Q: What is the target, and where does the antibody sit?

A: It is bacterial RNA-binding protein S4. The modelled site spans lysine-bearing helices and neighbouring loops and strands. All structures here are computed, and every effect on binding is a prediction from a model's assessment of the interface, not a measurement.

Q: The target sequence is: MEIIEFELKDEYIELNKLLKFTGVCDTGGDAKMSIDQGLVKYNNQVETQRRKKVRKGDTIQFQQYQIEIR

The starting Fv, with heavy chain (HC) and light chain (LC) each numbered sequentially, is: VH: EVQLVESGGGLVQPGGSLRLSCAASGFKFEYHKMNWVRQAPGKGLEWVGEIKMKVFNYTTHYAESVKGRFTISRDDSKNSLYLQMNSLKTEDTAVYYCARLGQGRGPSKDSEPTKSPWGQGTTVTVSS VL: DIVMTQTPLSLSVTPGQPASISCKSSQSVVDDDGFTYLNWVLQKPGQSPQRLIYEVSNRASGVPDRFSGSGSGTDFTLKISRVEAEDVGVYYCMQDLSPTTFGQGTKLEIK

Modelled complex:
Amino acid sequence: MEIIEFELKDEYIELNKLLKFTGVCDTGGDAKMSIDQGLVKYNNQVETQRRKKVRKGDTIQFQQYQIEIR
Amino acid sequence: EVQLVESGGGLVQPGGSLRLSCAASGFKFEYHKMNWVRQAPGKGLEWVGEIKMKVFNYTTHYAESVKGRFTISRDDSKNSLYLQMNSLKTEDTAVYYCARLGQGRGPSKDSEPTKSPWGQGTTVTVSS
Amino acid sequence: DIVMTQTPLSLSVTPGQPASISCKSSQSVVDDDGFTYLNWVLQKPGQSPQRLIYEVSNRASGVPDRFSGSGSGTDFTLKISRVEAEDVGVYYCMQDLSPTTFGQGTKLEIK
């Protein structure tokens, strides 16, 4: 599992934007498809809301990546 | 160093078949969507098709000009991308590039690609 | 498919002078995620294509700061503030929203 630390400057970031900003998804279409198909975990739970609000302290898992929000 | 190397080009008659290969190194090939792009002599770039990662069941998409004739496949264990070309036409004459076109950053800052990873191309000539 | 239209198709520029290339898409290349899937690719003579600009305005690694991209929606521009001899080649705009398409290319030559 590769750890990516993401520094959140606002109150939250939407999950689909996070996957694209960190580059774990090559395109926005891949990010949306990954979330829709239940391939993304938000705090160890499968998440299917594309615009799930992600906040400091949250953890996202996709493929080999784990994104830790600071 | 990120590298993509195409092979398998050659001269073939109309209606013939040819299989191109692309060997990838220097990045985690299995985590990236891969593309074929071609360039006819004296012409611009034309996207041929793509193949997605295993997590997307290796779904493929093709340009209309090649649908039903060309098949893209990959073997992640060999870091290899393939293009099977059937029912070849003279207008398929081109240099064929394999390419990673996405904007993904890759898994490590130490191995960050410095340029778009395109191969050097392999030439396909379809002629009687 | 999204049609990408470049103007001009050919440019002849005196060294040290600016150059500007326009790219228009037949429909928006902005997804509902807020990202704009517009890139610029350079093919130098006898070489494979290489990424120059991604997401409208971000220079790829190793690209000089005399190259800049701008635009939004369907209208995009690549600018070279001072053309150098090494800048010769064919410049393509490219969208990768889906499916990927390229502009016709703009050939840059030195006068």

What does LC aspartate 33 to leucine do?

A: It ranks far higher than the start. In CDR-L1, the aspartate only grazes target Asn16, Lys17 and Gly28, whereas leucine rests against these and Lys32. HC Arg105 also gains contact with target Ile4. Lysines have long hydrocarbon stems, which may explain why a nonpolar side chain suits this spot. This variant becomes the parent sequence, the basis for further mutations.

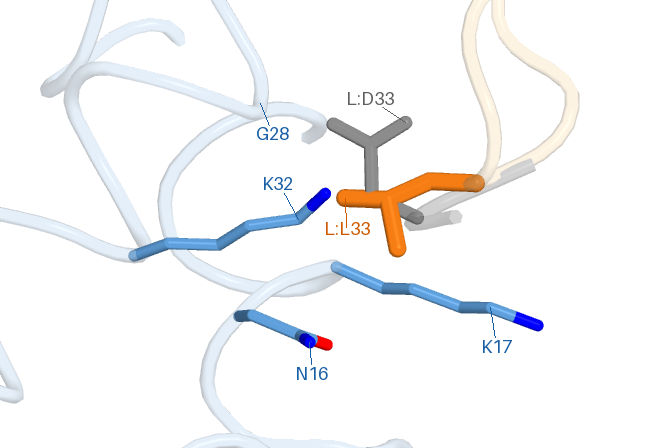
LC aspartate 33 (gray, old) to leucine (orange, new), with target Asn16, Lys17, Gly28 and Lys32 in blue. Here and below, any dashes link polar atoms that lie close in one sampled model; the text goes by what most predictions agree on, which may be fewer bonds.

Q: And LC glutamate 55 to isoleucine?

A: It underperforms the parent sequence in silico and is dropped. The CDR-L2 glutamate forms a salt bridge with target Lys20. Isoleucine has no charge to offer and hardly reaches that lysine, which probably accounts for the decline.

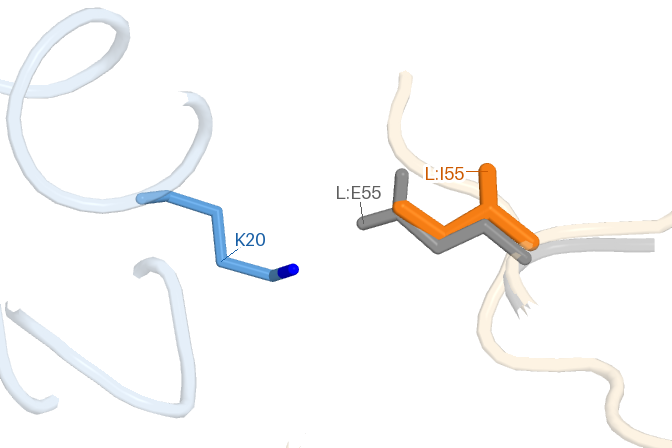
LC glutamate 55 to isoleucine, with target Lys20.

Q: What about HC phenylalanine 56 to asparagine?

A: It ranks about level, so phenylalanine stays. The CDR-H2 ring lies against target Asp30 and Met33, while asparagine merely brushes Met33. HC Lys52 loses its salt bridge to target Asp30, and HC Arg105 leaves target Ile4. However, HC Val55 gains packing and a backbone hydrogen bond with target Gln37, which may compensate.

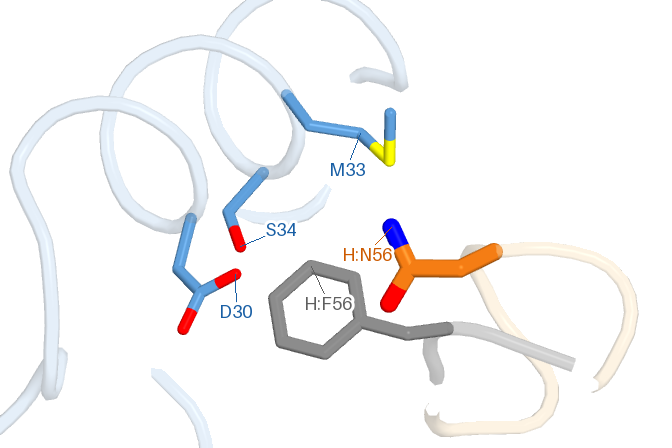
HC phenylalanine 56 to asparagine, with target Asp30, Met33 and Ser34.

Q: How does HC lysine 52 to valine fare?

A: The calculation is essentially indifferent, and the parent sequence stands. Valine gives up the CDR-H2 salt bridge to target Asp30 without making a lasting contact, and LC Leu33 slips off target Gly28. That bridge seems to contribute little, as often happens when water competes for the charges.

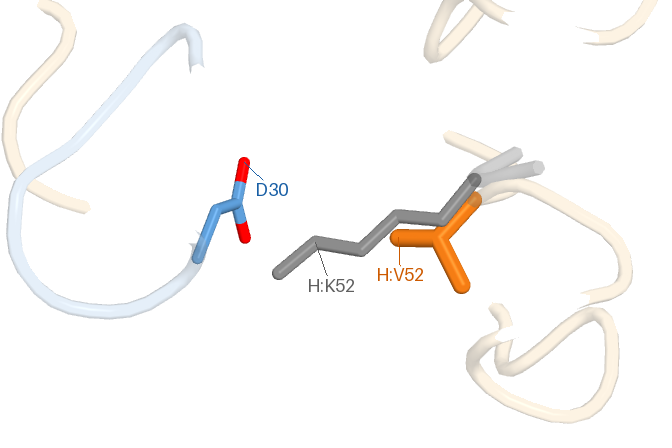
HC lysine 52 to valine, with target Asp30.

Q: What of HC glycine 106 to threonine together with HC proline 113 to leucine?

A: The pair outperforms the parent sequence in silico, and both CDR-H3 mutations are carried forward. Glycine's backbone hydrogen bond to the backbone of target Thr22 gives way to a glancing contact, neither residue at HC 113 steadily touches the target in this round, and HC Arg105 loses target Ile4. These contacts do not explain the gain, and neither mutation can be credited alone.

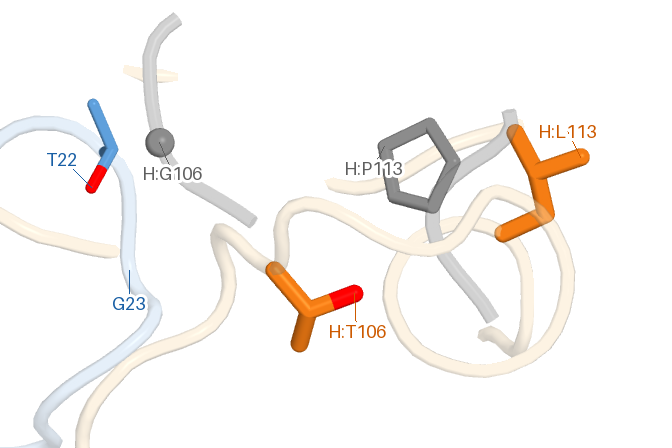
HC glycine 106 to threonine and proline 113 to leucine, with target Thr22 and Gly23 and the old binder overlaid on the new pose.

Q: And HC lysine 52 to alanine with LC tyrosine 37 to aspartate?

A: This combination ranks lower and is set aside. Alanine loses the bridge to target Asp30. In CDR-L1, tyrosine lies against target Lys20 and Thr27 and hydrogen-bonds to the Gly28 backbone. Aspartate trades all that for a salt bridge to target Lys20, which LC Leu33 now touches too. Since valine is tolerated at HC 52, losing the tyrosine is the likelier cause.

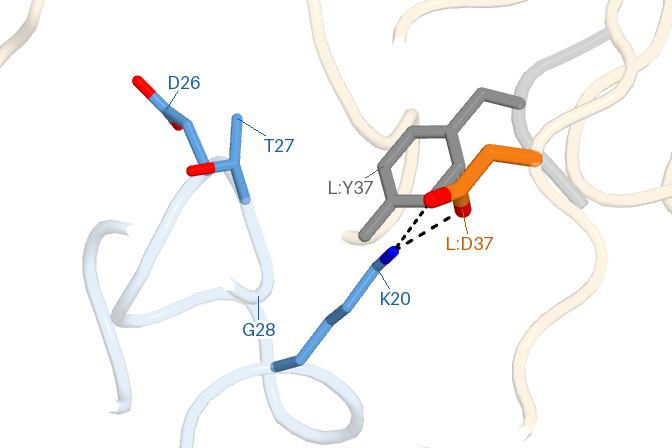
LC tyrosine 37 to aspartate, with target Lys20, Asp26, Thr27 and Gly28.

Q: What happens with HC tyrosine 31 to serine plus LC phenylalanine 35 to isoleucine?

A: The calculation strongly disfavors them, so neither is kept. In CDR-H1, ring packing against target Gln63 and Gln64 becomes a hydrogen bond to Gln64. In CDR-L1, isoleucine retains target Lys20 and Phe21 but loses Lys17, as does LC Leu33. Both mutations remove a broad aromatic face, and either could be responsible.

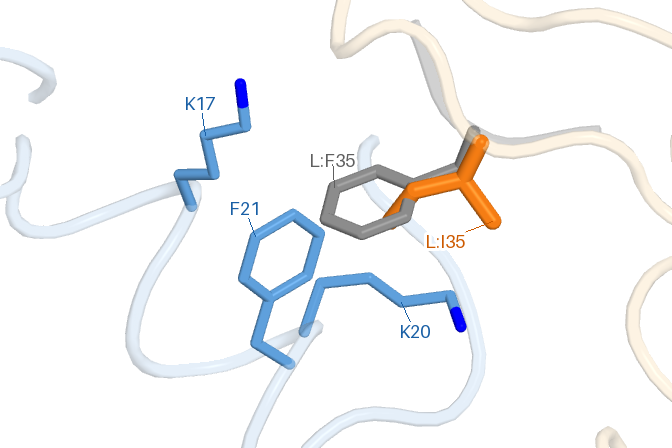
LC phenylalanine 35 to isoleucine, with target Lys17, Lys20 and Phe21.

Q: How about HC glutamine 103 to serine?

A: It is favored by the calculation and joins the parent sequence. The CDR-H3 glutamine only skims target Lys20 and Gly23, while serine settles against target Asp26. HC Ser108 gains a hydrogen bond to target Glu2, although HC Arg105 comes near the like charge of target Lys20. A small side chain may let the loop seat more closely.

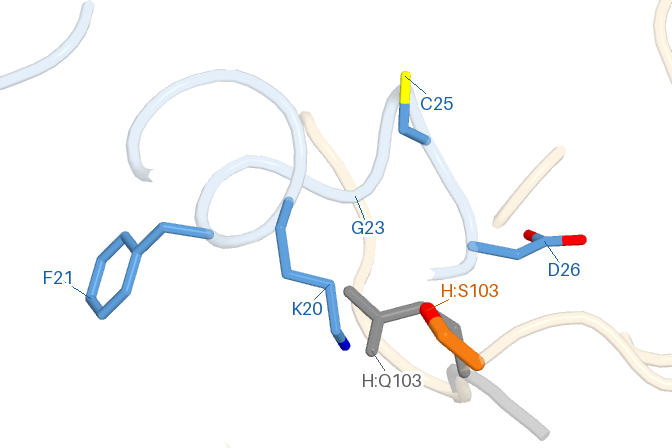
HC glutamine 103 to serine, with target Lys20, Gly23 and Asp26.

Q: And HC leucine 113 to phenylalanine with LC phenylalanine 35 to leucine?

A: They rank far lower and are discarded. In the current parent sequence, HC Leu113 leans on target Tyr65, which phenylalanine scarcely meets. LC Leu35 still contacts target Lys20 and Phe21, but HC Arg105 loses its hydrogen bond to the backbone of that Phe21. A poorer fit at either position is plausible.

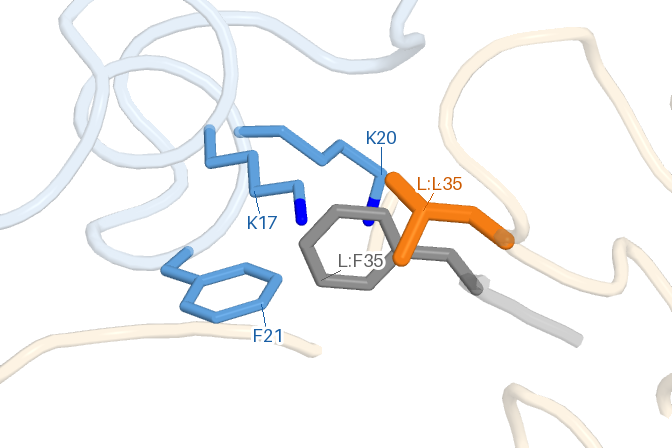
LC phenylalanine 35 to leucine, with target Lys17, Lys20 and Phe21.

Q: What does LC phenylalanine 35 to tyrosine do?

A: It underperforms by a wide margin in silico, so phenylalanine remains. Tyrosine keeps contact with target Lys20 but loses target Phe21. Its extra hydroxyl may be hard to accommodate, displacing the ring from its aromatic partner.

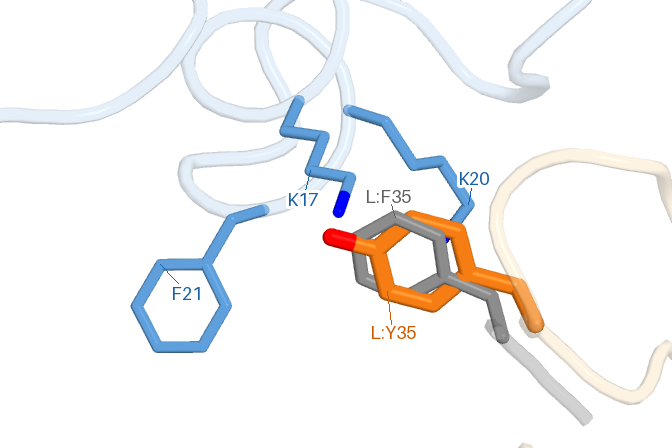
LC phenylalanine 35 to tyrosine, with target Lys17, Lys20 and Phe21.

Q: And LC leucine 33 to aspartate, the starting residue?

A: The reversal is heavily disfavored by the calculation and is not adopted. Aspartate hydrogen-bonds to the backbone of target Gly28 but gives up leucine's packing against target Asn16 and Lys32. As in the first round, nonpolar contact appears more valuable here than a negative charge, despite the nearby lysines.

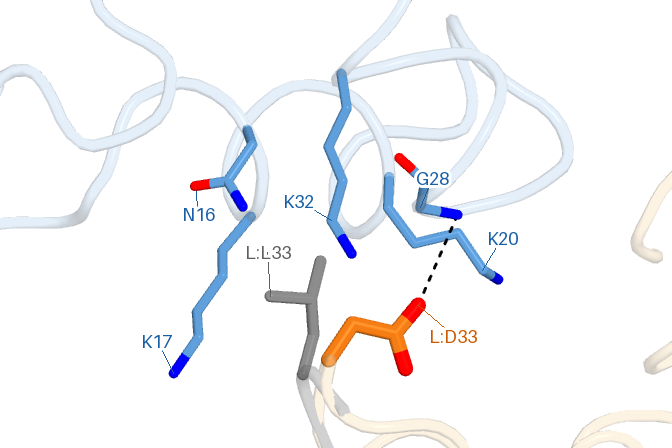
LC leucine 33 to aspartate, with target Asn16, Gly28 and Lys32.

Q: What about HC leucine 113 to threonine?

A: It ranks about the same, and leucine is retained. The smaller, more polar threonine keeps only a faint contact with target Tyr65, so leucine's packing there seems dispensable.

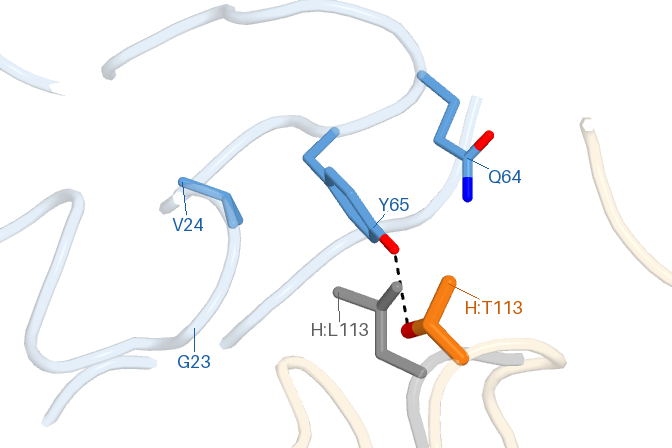
HC leucine 113 to threonine, with target Gly23, Val24, Gln64 and Tyr65.

Q: How do HC serine 103 to arginine and LC aspartate 32 to histidine fare together?

A: They rank far below the parent sequence, which stays unchanged. Arginine only brushes target Lys20 and Asp26, losing serine's close fit, and histidine abandons the CDR-L1 salt bridge to target Lys32. CDR-H3 contacts also shift: HC Arg105 loses its hydrogen bond to target Phe21 and HC Pro107 leaves target Val24, while HC residues 111 to 113 pick up target Glu2, Tyr65 and Gly23. Added bulk, the lost bridge or both could be the cause.

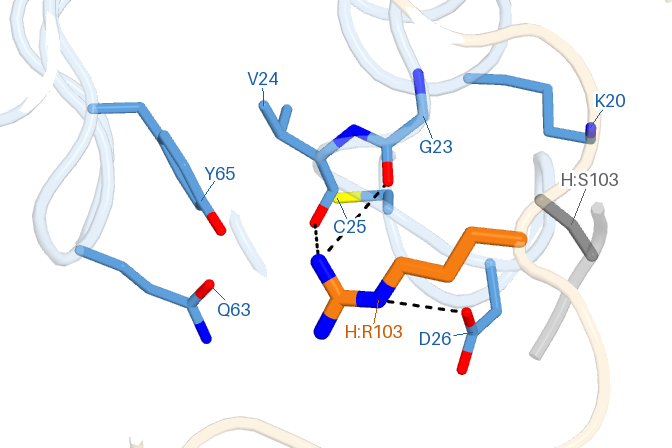
HC serine 103 to arginine, with target Lys20, Gly23, Val24 and Asp26.

Q: And LC leucine 33 to phenylalanine?

A: It greatly underperforms in silico, so leucine stays. The ring keeps target Asn16 and Lys32 and adds Lys17, so the contacts alone do not explain the drop. With aspartate also disfavored, the position may need leucine's size and shape as well as its nonpolar character.

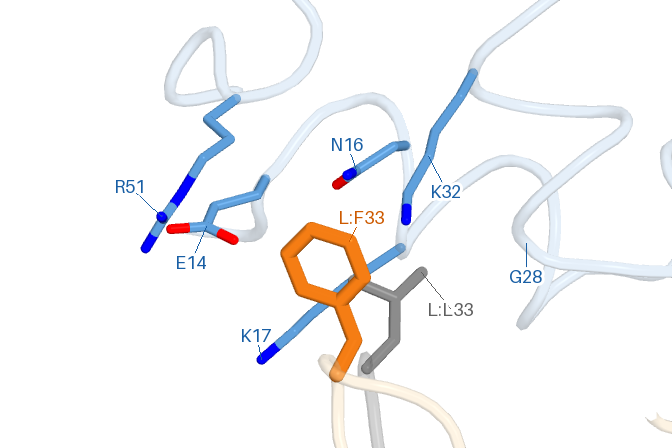
LC leucine 33 to phenylalanine, with target Asn16, Lys17 and Lys32.

Q: What of HC serine 103 to histidine with HC arginine 105 to threonine?

A: The calculation disfavors the pair, and neither is kept. Histidine only grazes target Lys20, Gly23 and Asp26. Threonine, like arginine, packs against and hydrogen-bonds to target Phe21, and it removes the like charge near Lys20. Yet HC Pro107 loses target Ile4, Val24 and Tyr65, and HC Glu112 approaches the like charge of target Glu2. New contacts from HC Ser111 and Leu113 apparently do not offset this, though the two mutations' effects cannot be separated.

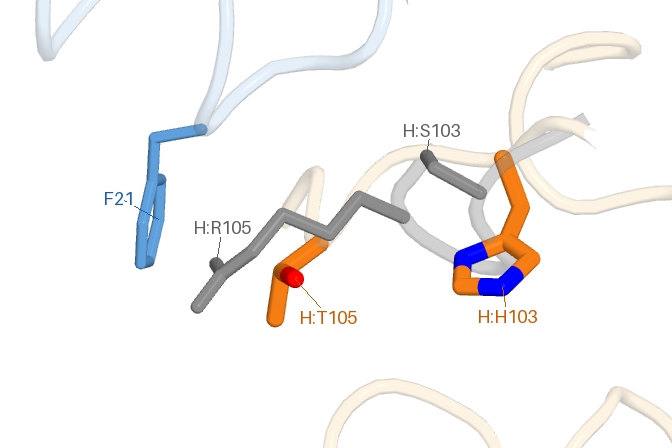
HC serine 103 to histidine and arginine 105 to threonine, with target Phe21 and the old binder overlaid on the new pose.

Q: How about LC tyrosine 37 to threonine?

A: It ranks much lower and is rejected. Threonine makes no lasting contact, forfeiting the packing against target Lys20 and Thr27 and the hydrogen bond to the Gly28 backbone. LC Asp31 gains a salt bridge to target Lys20, HC Arg105 no longer sits near that lysine, and LC Leu33 meets target Gly28, but none of this seems to replace tyrosine's reach.

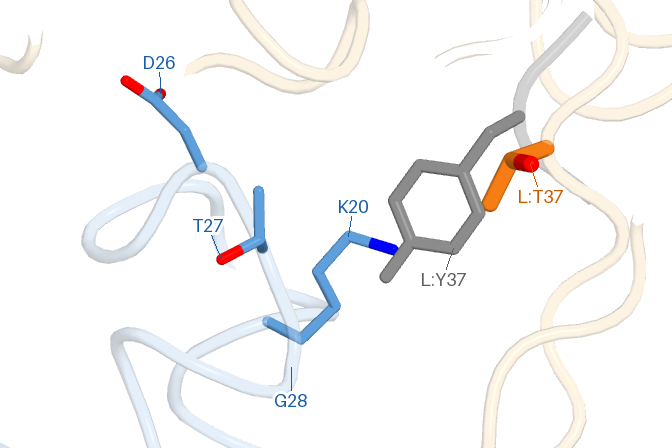
LC tyrosine 37 to threonine, with target Lys20, Asp26, Thr27 and Gly28.

Q: Which design comes out on top?

A: The parent sequence carrying LC Leu33 and HC Ser103, Thr106 and Leu113. It ranks far above the start, and its interface is predicted with confidence. Its sequence is: VH: EVQLVESGGGLVQPGGSLRLSCAASGFKFEYHKMNWVRQAPGKGLEWVGEIKMKVFNYTTHYAESVKGRFTISRDDSKNSLYLQMNSLKTEDTAVYYCARLGSGRTPSKDSELTKSPWGQGTTVTVSS VL: DIVMTQTPLSLSVTPGQPASISCKSSQSVVDDLGFTYLNWVLQKPGQSPQRLIYEVSNRASGVPDRFSGSGSGTDFTLKISRVEAEDVGVYYCMQDLSPTTFGQGTKLEIK

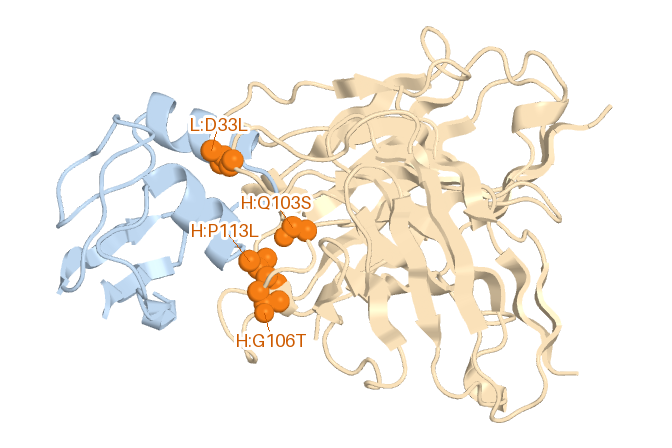
The whole final complex, with the target pale blue, the binder pale orange and side chains that differ from the start as orange spheres.

Q: What does this target want from a binder?

A: The predictions favor a closely fitted CDR-L1: leucine at LC 33 against target Asn16 and Lys32, phenylalanine at LC 35 against target Lys20 and Phe21, and tyrosine at LC 37 reaching target Thr27 and Gly28. They also favor LC Glu55 opposite target Lys20 and a small serine at HC 103 beside target Asp26. HC Tyr31, LC Asp32 and the HC Thr106 and Leu113 pair have support only from combined mutations, while HC 52, 56 and 113 each tolerate a substitution.

The calculations argue against aspartate or phenylalanine at LC 33, an added hydroxyl at LC 35, short side chains at LC 37, losing the charge at LC 55 and, less certainly, bulk at HC 103. Although the site is rich in lysines, the predictions do not favor trading well-fitted packing for extra negative charge.